Student: The target is ribosomal RNA small subunit methyltransferase G from Ardenticatena maritima.

Target sequence: MTSSAMPIPPPPIALTPEQMRLLDAYADALQDGNRRINLTAITDRDAIFIKHFWDTLAITPHLDALLPPDAHLIDVGTGGGIPGLVLAIARPTWRITLLDATRKKVHFVEETARTLGLNNVRAVWGRAEEVARESDHREQYDAAVARAVAPLRVLAELCLPFVRVGGWWCAMKGPAVAEEAAEAHAAIALLGGEPPHIEMVEVPGADAQRAVVLVRKHAPTPERYPRRAGVPHKRPLG

Starting minibinder: MKEEEREKIWDKYEREAIEIYKKLKSPEVRKLLLKMFTEFYKRLRKVTDLEELEKEVEEQIEEMRKEVEEREKKE

Here is the predicted structure of the unmutated complex.
Amino acid sequence: MTSSAMPIPPPPIALTPEQMRLLDAYADALQDGNRRINLTAITDRDAIFIKHFWDTLAITPHLDALLPPDAHLIDVGTGGGIPGLVLAIARPTWRITLLDATRKKVHFVEETARTLGLNNVRAVWGRAEEVARESDHREQYDAAVARAVAPLRVLAELCLPFVRVGGWWCAMKGPAVAEEAAEAHAAIALLGGEPPHIEMVEVPGADAQRAVVLVRKHAPTPERYPRRAGVPHKRPLG
Amino acid sequence: MKEEEREKIWDKYEREAIEIYKKLKSPEVRKLLLKMFTEFYKRLRKVTDLEELEKEVEEQIEEMRKEVEEREKKE
């Protein structure tokens, strides 16, 4: 693939030539897959790099600071593999589970990981509310990550049950994050999380400020949570 | 259905606990509230009699409110 006529800024962290080639191949897979499956609303190649790849890479150092070098992460609601596949490329010693309720999306990320030769990824088809109740998944992860497609109150209930005590939940949000975090404070506490820590991050080429929300898991999530599929979205905690 | 009615009772419990939590300022009193919430849920999650459960939940909400307000007043 040739680059666009207008170059994008360099990535927010240093990448090897192989990592850049993998991201370039992944962008091809996203554009091709999006013709058949609604993987992402972002179809422009430069926007894919900035709004998906650079966005994820900008928060990666924050995860580095919190996680062991061989961390086990789950990407809740992975969609087209964002942020999970980008993290798998950027940190090959991390193990990334890609979870999505849509079978076609799970198939896409599975095929893409195979085509890219990624050995540190597995895909799981299921609803977060159901998978988080399985002993193989519940509180088994060093971190849960999610792009913000729902209010933090909803994401907290979907993500924190996966996180082991001592682990982290990481959510990528836009600039209104402080208000959202305040609204989620009680729900996060109920779910076993400490008060959220918010870091503003610079994403090269992005017009809007981005933030990462970091929640340490200090206690087990009560067995009631997550509530049955659909309830967290329909009736958020808090 | 009994399951749906049971869930409404537990939904009420969590809503009330969250509203109490939001009014508290002391981290220690908030921690007490969360402990009371979790221990109550563990004790009564197996209760199948809806009238019993509803009564116990109402009493627990009042006890949580009373206990944490007294503790926060002292601080």

Tutor: Every structure and binding outcome here is predicted, and none is measured.

Student: What does Trp10Phe/Arg30His do to the binder in the first round?

Tutor: It is predicted to impair binding. Trp10, in the binder's first helix, only grazes target Arg224, and Arg30, in the second, grazes target His185. The variant cannot be placed reliably, so neither change can be singled out. The starting design remains the parent.

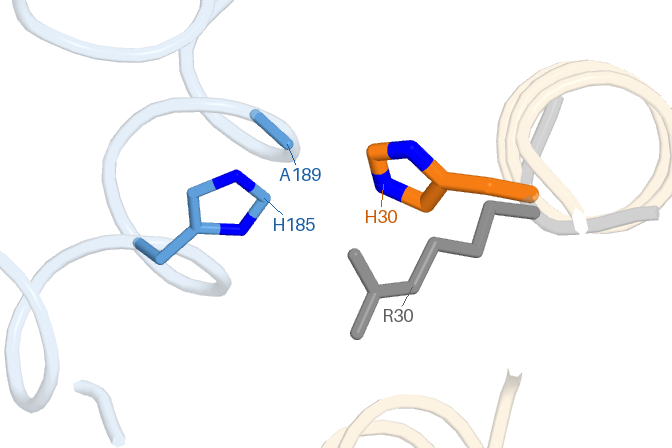
Arg30His near target His185 and Ala189, overlaid on the parent's pose, with the old side chain gray, the new one orange and target residues blue. In every panel, a dashed line is a polar contact in that particular model; the text follows the consensus of the predictions, so the two can differ.

Student: What about Tyr21Phe, in the first helix?

Tutor: Computed binding goes up sharply, making this the new parent. Tyr21 hydrogen-bonds to target His185 and lies against His185, Ala186 and Ala189. Phe21 gives up His185 and reaches Leu190, suggesting that this nonpolar patch suits a ring without a hydroxyl. Nearby, binder Leu34 trades target Ala189 for Pro222, while binder Arg30 and Lys31 settle against target Ala189 and His218, respectively.

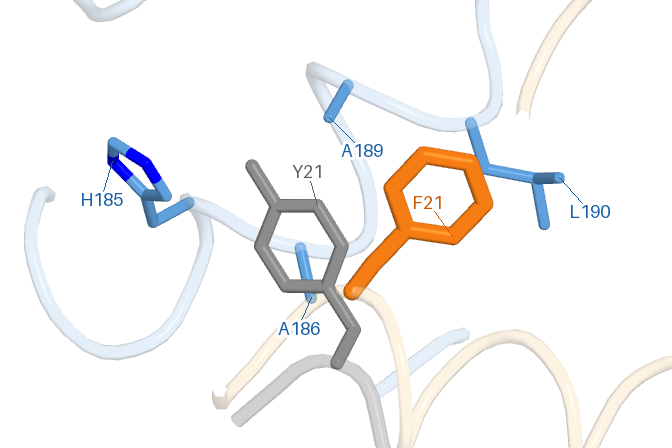
Tyr21Phe with target His185, Ala186, Ala189 and Leu190.

Student: And Leu34Ala/Arg45Ile, both in the second helix?

Tutor: Predicted affinity is much lower, with no dependable pose. In the parent, Leu34 rests on target Leu190 and Pro222, and Arg45 forms a salt bridge with target Glu223. Alanine removes bulk and isoleucine removes charge; either could be responsible.

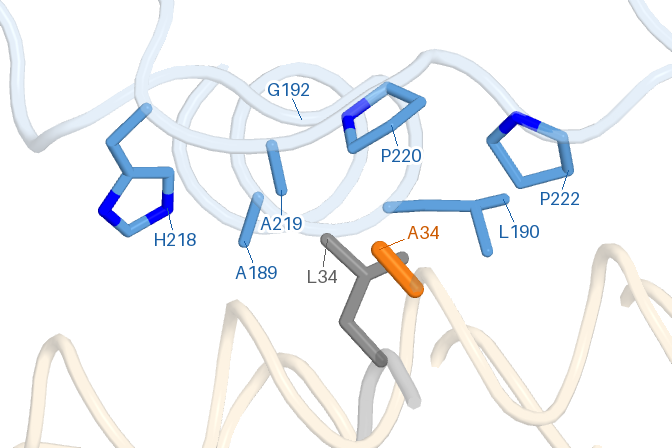
Leu34Ala amid target residues including Leu190 and Pro222.

Student: How does Tyr41Phe/Arg45Ala fare?

Tutor: The predicted effect is strongly negative. Binder Tyr41 lies against target Glu223 and Arg224, whereas Phe41 keeps only Arg224. Ala45 loses the salt bridge to Glu223. Binder Trp10 gains contact with Arg224, apparently without making up the loss.

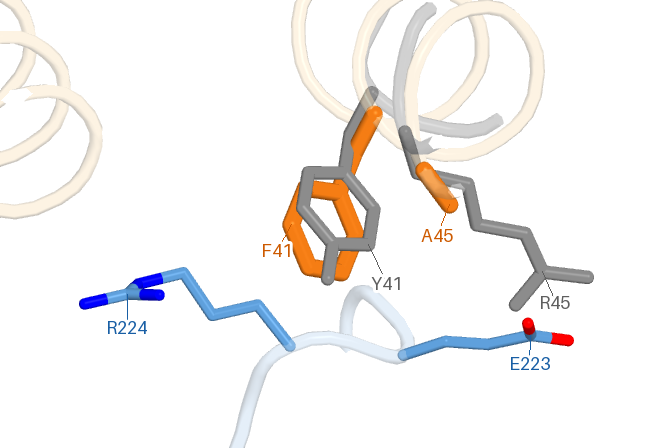
Tyr41Phe/Arg45Ala with target Glu223 and Arg224.

Student: What happens with Arg45Leu alone?

Tutor: It is expected to reduce affinity greatly. Leucine cannot pair with target Glu223 and makes no lasting contact. Binder Glu7 gains a salt bridge to target Arg228, and Trp10 again meets target Arg224, yet the result suggests that this parent depends on the charge at 45.

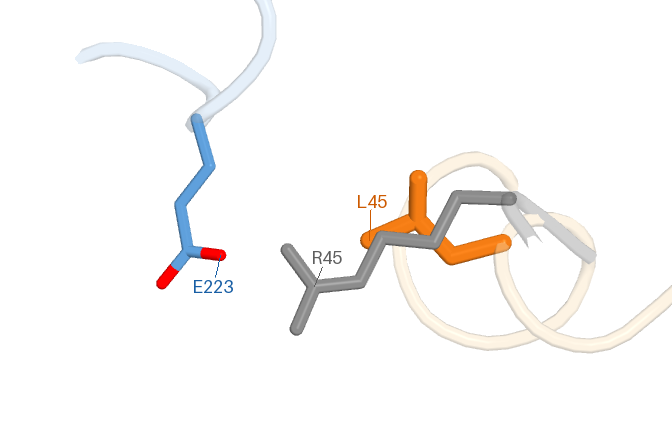
Arg45Leu beside target Glu223.

Student: What does Thr38Arg do, midway along the second helix?

Tutor: Computed binding goes down. Thr38 just brushes target Pro222, while Arg38 lies against both Pro220 and Pro222, and binder Trp10 meets target Arg224. The added contacts do not explain the decline, though prolines offer no partner for arginine's charge.

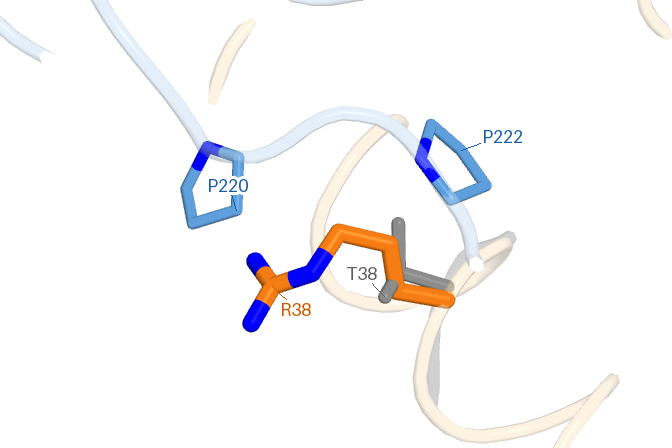
Thr38Arg with target Pro220 and Pro222.

Student: And Lys31Tyr/Tyr41Asp?

Tutor: Predicted affinity is about the same, so the parent stays. Tyr31 rests on target His218 as lysine does. Asp41 loses target Glu223 and only skims Arg224, and binder Glu7 loses its salt bridge to Arg224. Meanwhile, binder Glu14 lies against target Arg227, and binder Arg30 hydrogen-bonds to the backbone of target Gly193. Gains and losses may cancel.

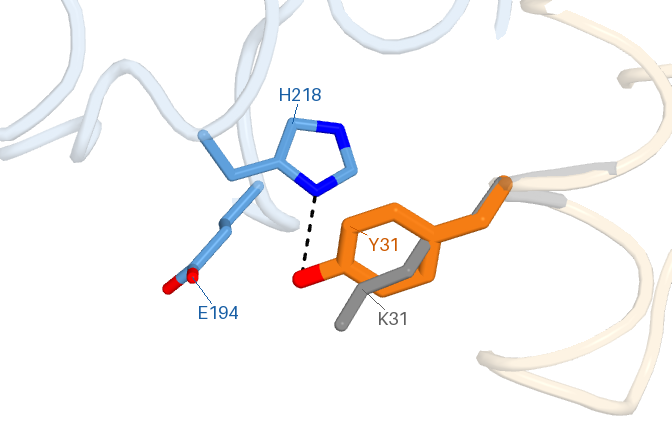
Lys31Tyr near target Glu194 and His218.

Student: What comes of Leu34Ala/Thr38Lys?

Tutor: The pair is predicted to impair binding severely, and no reliable pose emerges. It shortens the leucine that covers target Leu190 and Pro222 and puts a long, charged side chain where threonine grazes Pro222. Their effects cannot be separated here.

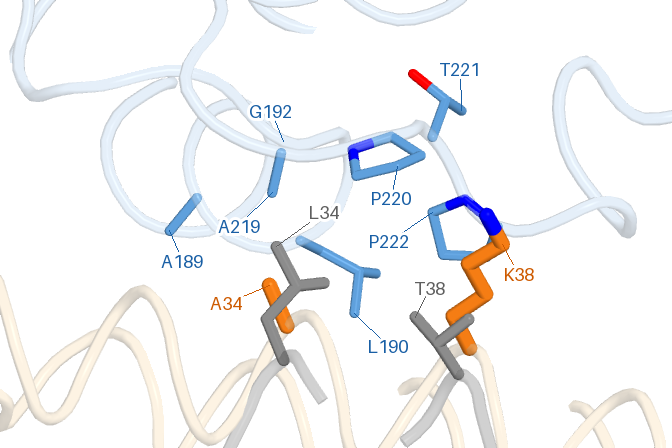
Leu34Ala/Thr38Lys amid target residues including Leu190 and Pro222.

Student: How about Lys31Arg/Thr38His?

Tutor: Computed binding goes down steeply. Arg31 preserves the contact with target His218, and His38 sits more fully against target Pro222 than threonine does. Binder Trp10 and Glu14 both gain packing on target Arg224, but Glu14 leaves target Leu237. A bulkier residue at 38 might shift the binder, though that change is not isolated.

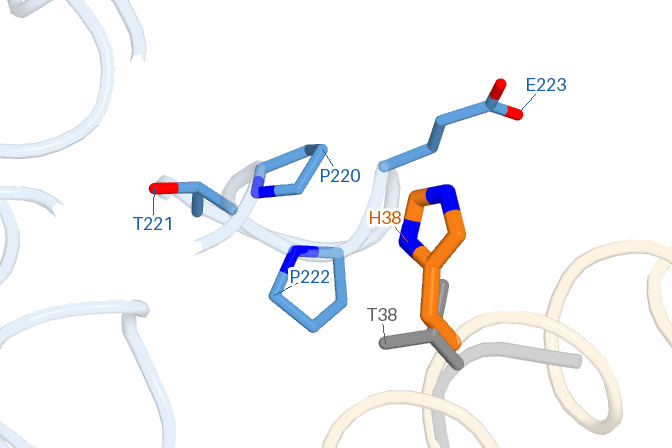
Thr38His beside the target stretch from Pro220 to Glu223.

Student: What is the effect of Met1Ser/Lys42Asp?

Tutor: The predicted effect is positive, and both changes enter the parent. Neither methionine nor serine at the binder's tip holds any steady contact. Lys42, in the second helix, lies against target Glu223, which Asp42 hardly reaches. These contacts do not account for the gain. A more negative binder might suit the nearby target arginines, but that is conjecture.

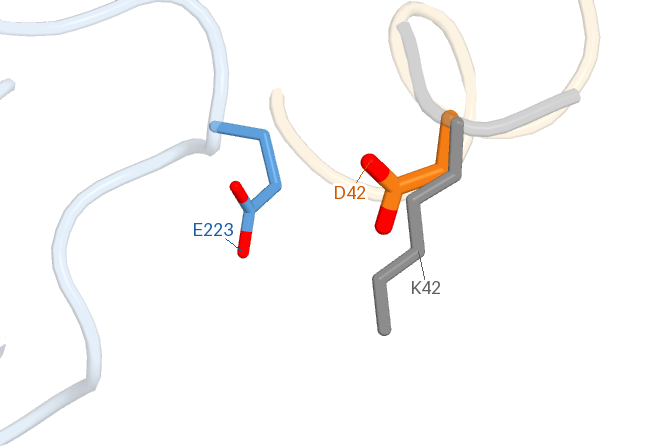
Lys42Asp beside target Glu223.

Student: And Ile18Glu/Tyr41Trp?

Tutor: Predicted affinity is far lower, and the variant has no trustworthy pose. Ile18, in the binder's first helix, nestles against target Leu190, Leu237 and Gly238, where burying a charge would probably be costly. Tyr41 rests on target Arg224, and the larger tryptophan may also fit poorly.

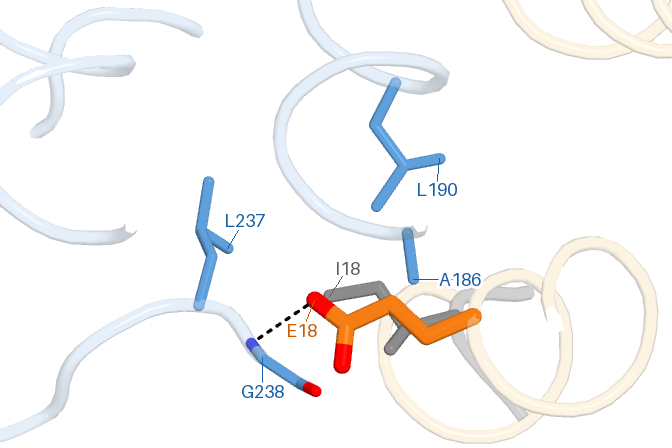
Ile18Glu with target Ala186, Leu190, Leu237 and Gly238.

Student: What does Pro27Glu/Lys31Arg do, near the start of the second helix?

Tutor: It is expected to enhance affinity, and becomes the parent. Pro27 has no steady contact, while Glu27 lightly touches target Glu194, Pro195 and His218. Arg31 keeps lysine's contact with His218 and adds a salt bridge to Glu194. That pairing is a plausible reason, but Arg31 does not form it alongside His38, so Glu27 may contribute too.

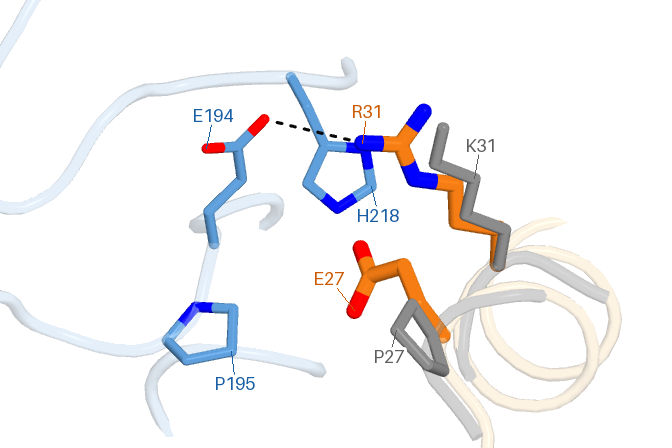
Pro27Glu/Lys31Arg with target Glu194, Pro195 and His218.

Student: How does this parent respond to Thr38Arg/Arg45Leu?

Tutor: The predicted effect is heavily negative, leaving no dependable pose. Thr38 only brushes target Pro222, and Arg45 now only brushes target Glu223. Those light contacts explain little, but each change on its own also lowers computed binding in an earlier parent.

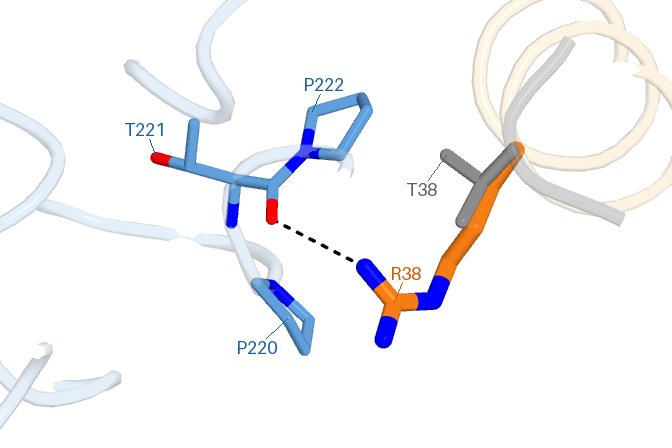
Thr38Arg near target Pro220, Thr221 and Pro222.

Student: And Thr38Arg by itself here?

Tutor: Computed binding goes down sharply, again without a reliable pose, so this change suffices for a large loss. Threonine's faint contact with target Pro222 may matter less than its size, since every variant with a larger residue here is predicted to bind more weakly.

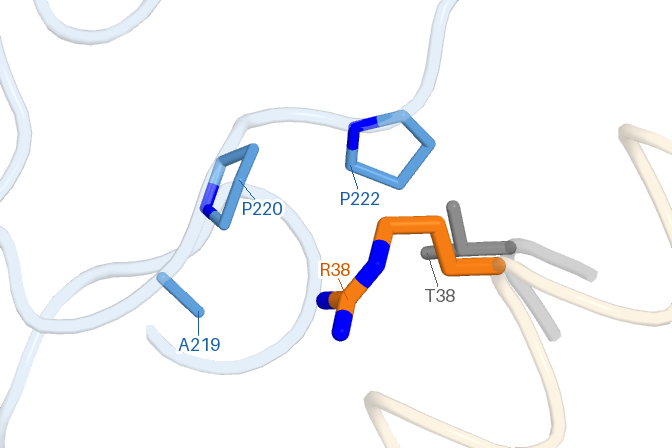
Thr38Arg near target Ala219, Pro220 and Pro222.

Student: What about Leu34Ala alone?

Tutor: It is predicted to impair binding greatly. Ala34 loses leucine's hold on target Leu190 and Pro222 and merely grazes Ala189. A methyl group is probably too short to fill this nonpolar space, which fits both earlier pairs containing the change.

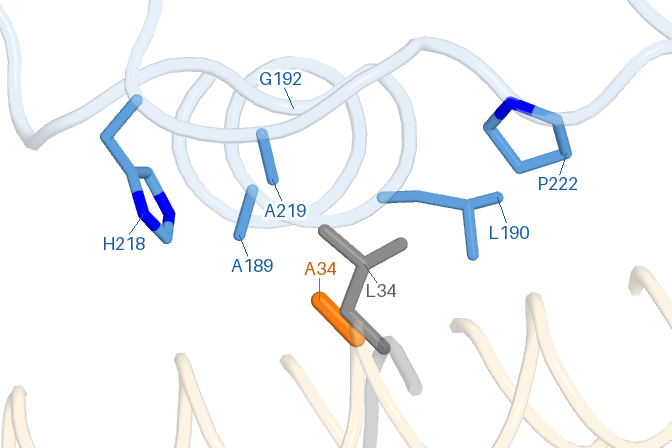
Leu34Ala amid target residues including Ala189, Leu190 and Pro222.

Student: And Trp10Tyr?

Tutor: Predicted affinity is much lower, and the binder cannot be placed with confidence. Trp10 only skims target Arg224, so its contacts do not explain the loss. Its large ring may support the binder's own helices, which would also fit the decline with Trp10Phe/Arg30His.

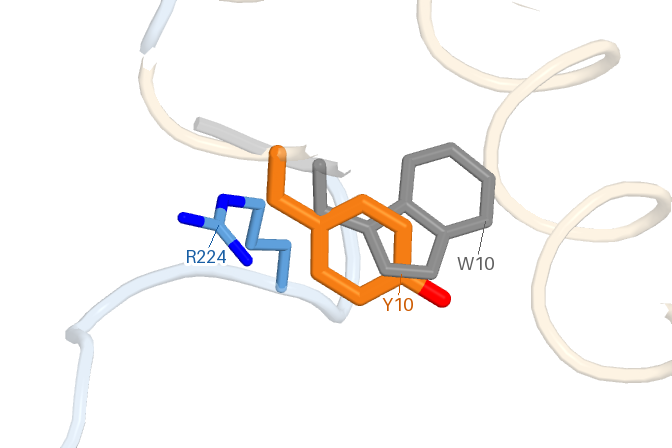
Trp10Tyr beside target Arg224.

Student: Which design is best overall?

Tutor: The one carrying Met1Ser/Tyr21Phe/Pro27Glu/Lys31Arg/Lys42Asp. Its predicted affinity is far higher than the starting design's, and its interface is modelled with confidence.

Final sequence: SKEEEREKIWDKYEREAIEIFKKLKSEEVRRLLLKMFTEFYDRLRKVTDLEELEKEVEEQIEEMRKEVEEREKKE

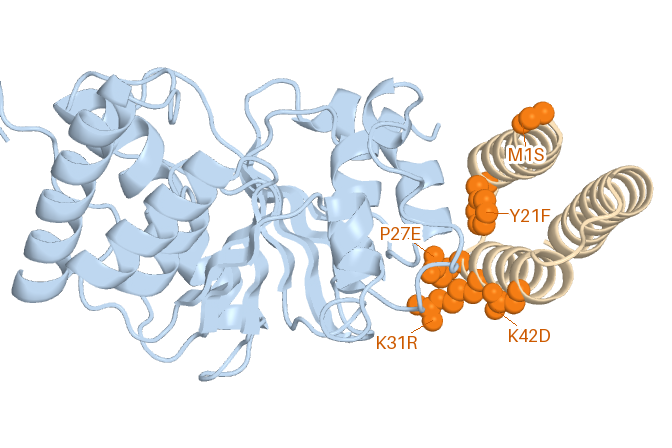
The final complex, with the target pale blue, the binder pale orange and the side chains that differ from the start as orange spheres.

Student: So what does this target want from a binder?

Tutor: The predictions favor a nonpolar core with matched charges around it. Binder Ile18, Phe21, Leu34 and Phe37 surround target Leu190, and between them also cover Ala186, Ala189 and Pro222. The clearest evidence supports phenylalanine over tyrosine at 21 and leucine over alanine at 34.

On the first helix, acidic Glu3, Glu7, Asp11 and Glu14 pair with the target's cluster of Arg224, Arg227, Arg228 and Arg235, and binder Lys22 hydrogen-bonds to the backbone of target Gly238, though no round changes these positions. On the second, Arg31 pairs with target Glu194 in the company of Glu27. Binder Tyr41 rests on target Glu223 and Arg224, but may be replaceable.

The predictions also favor keeping Trp10, a small residue at 38, and Arg45, even though that arginine has no steady contact in the final model. They argue against shrinking Leu34, enlarging Thr38 just to add contacts and, less certainly, placing a charge at 18.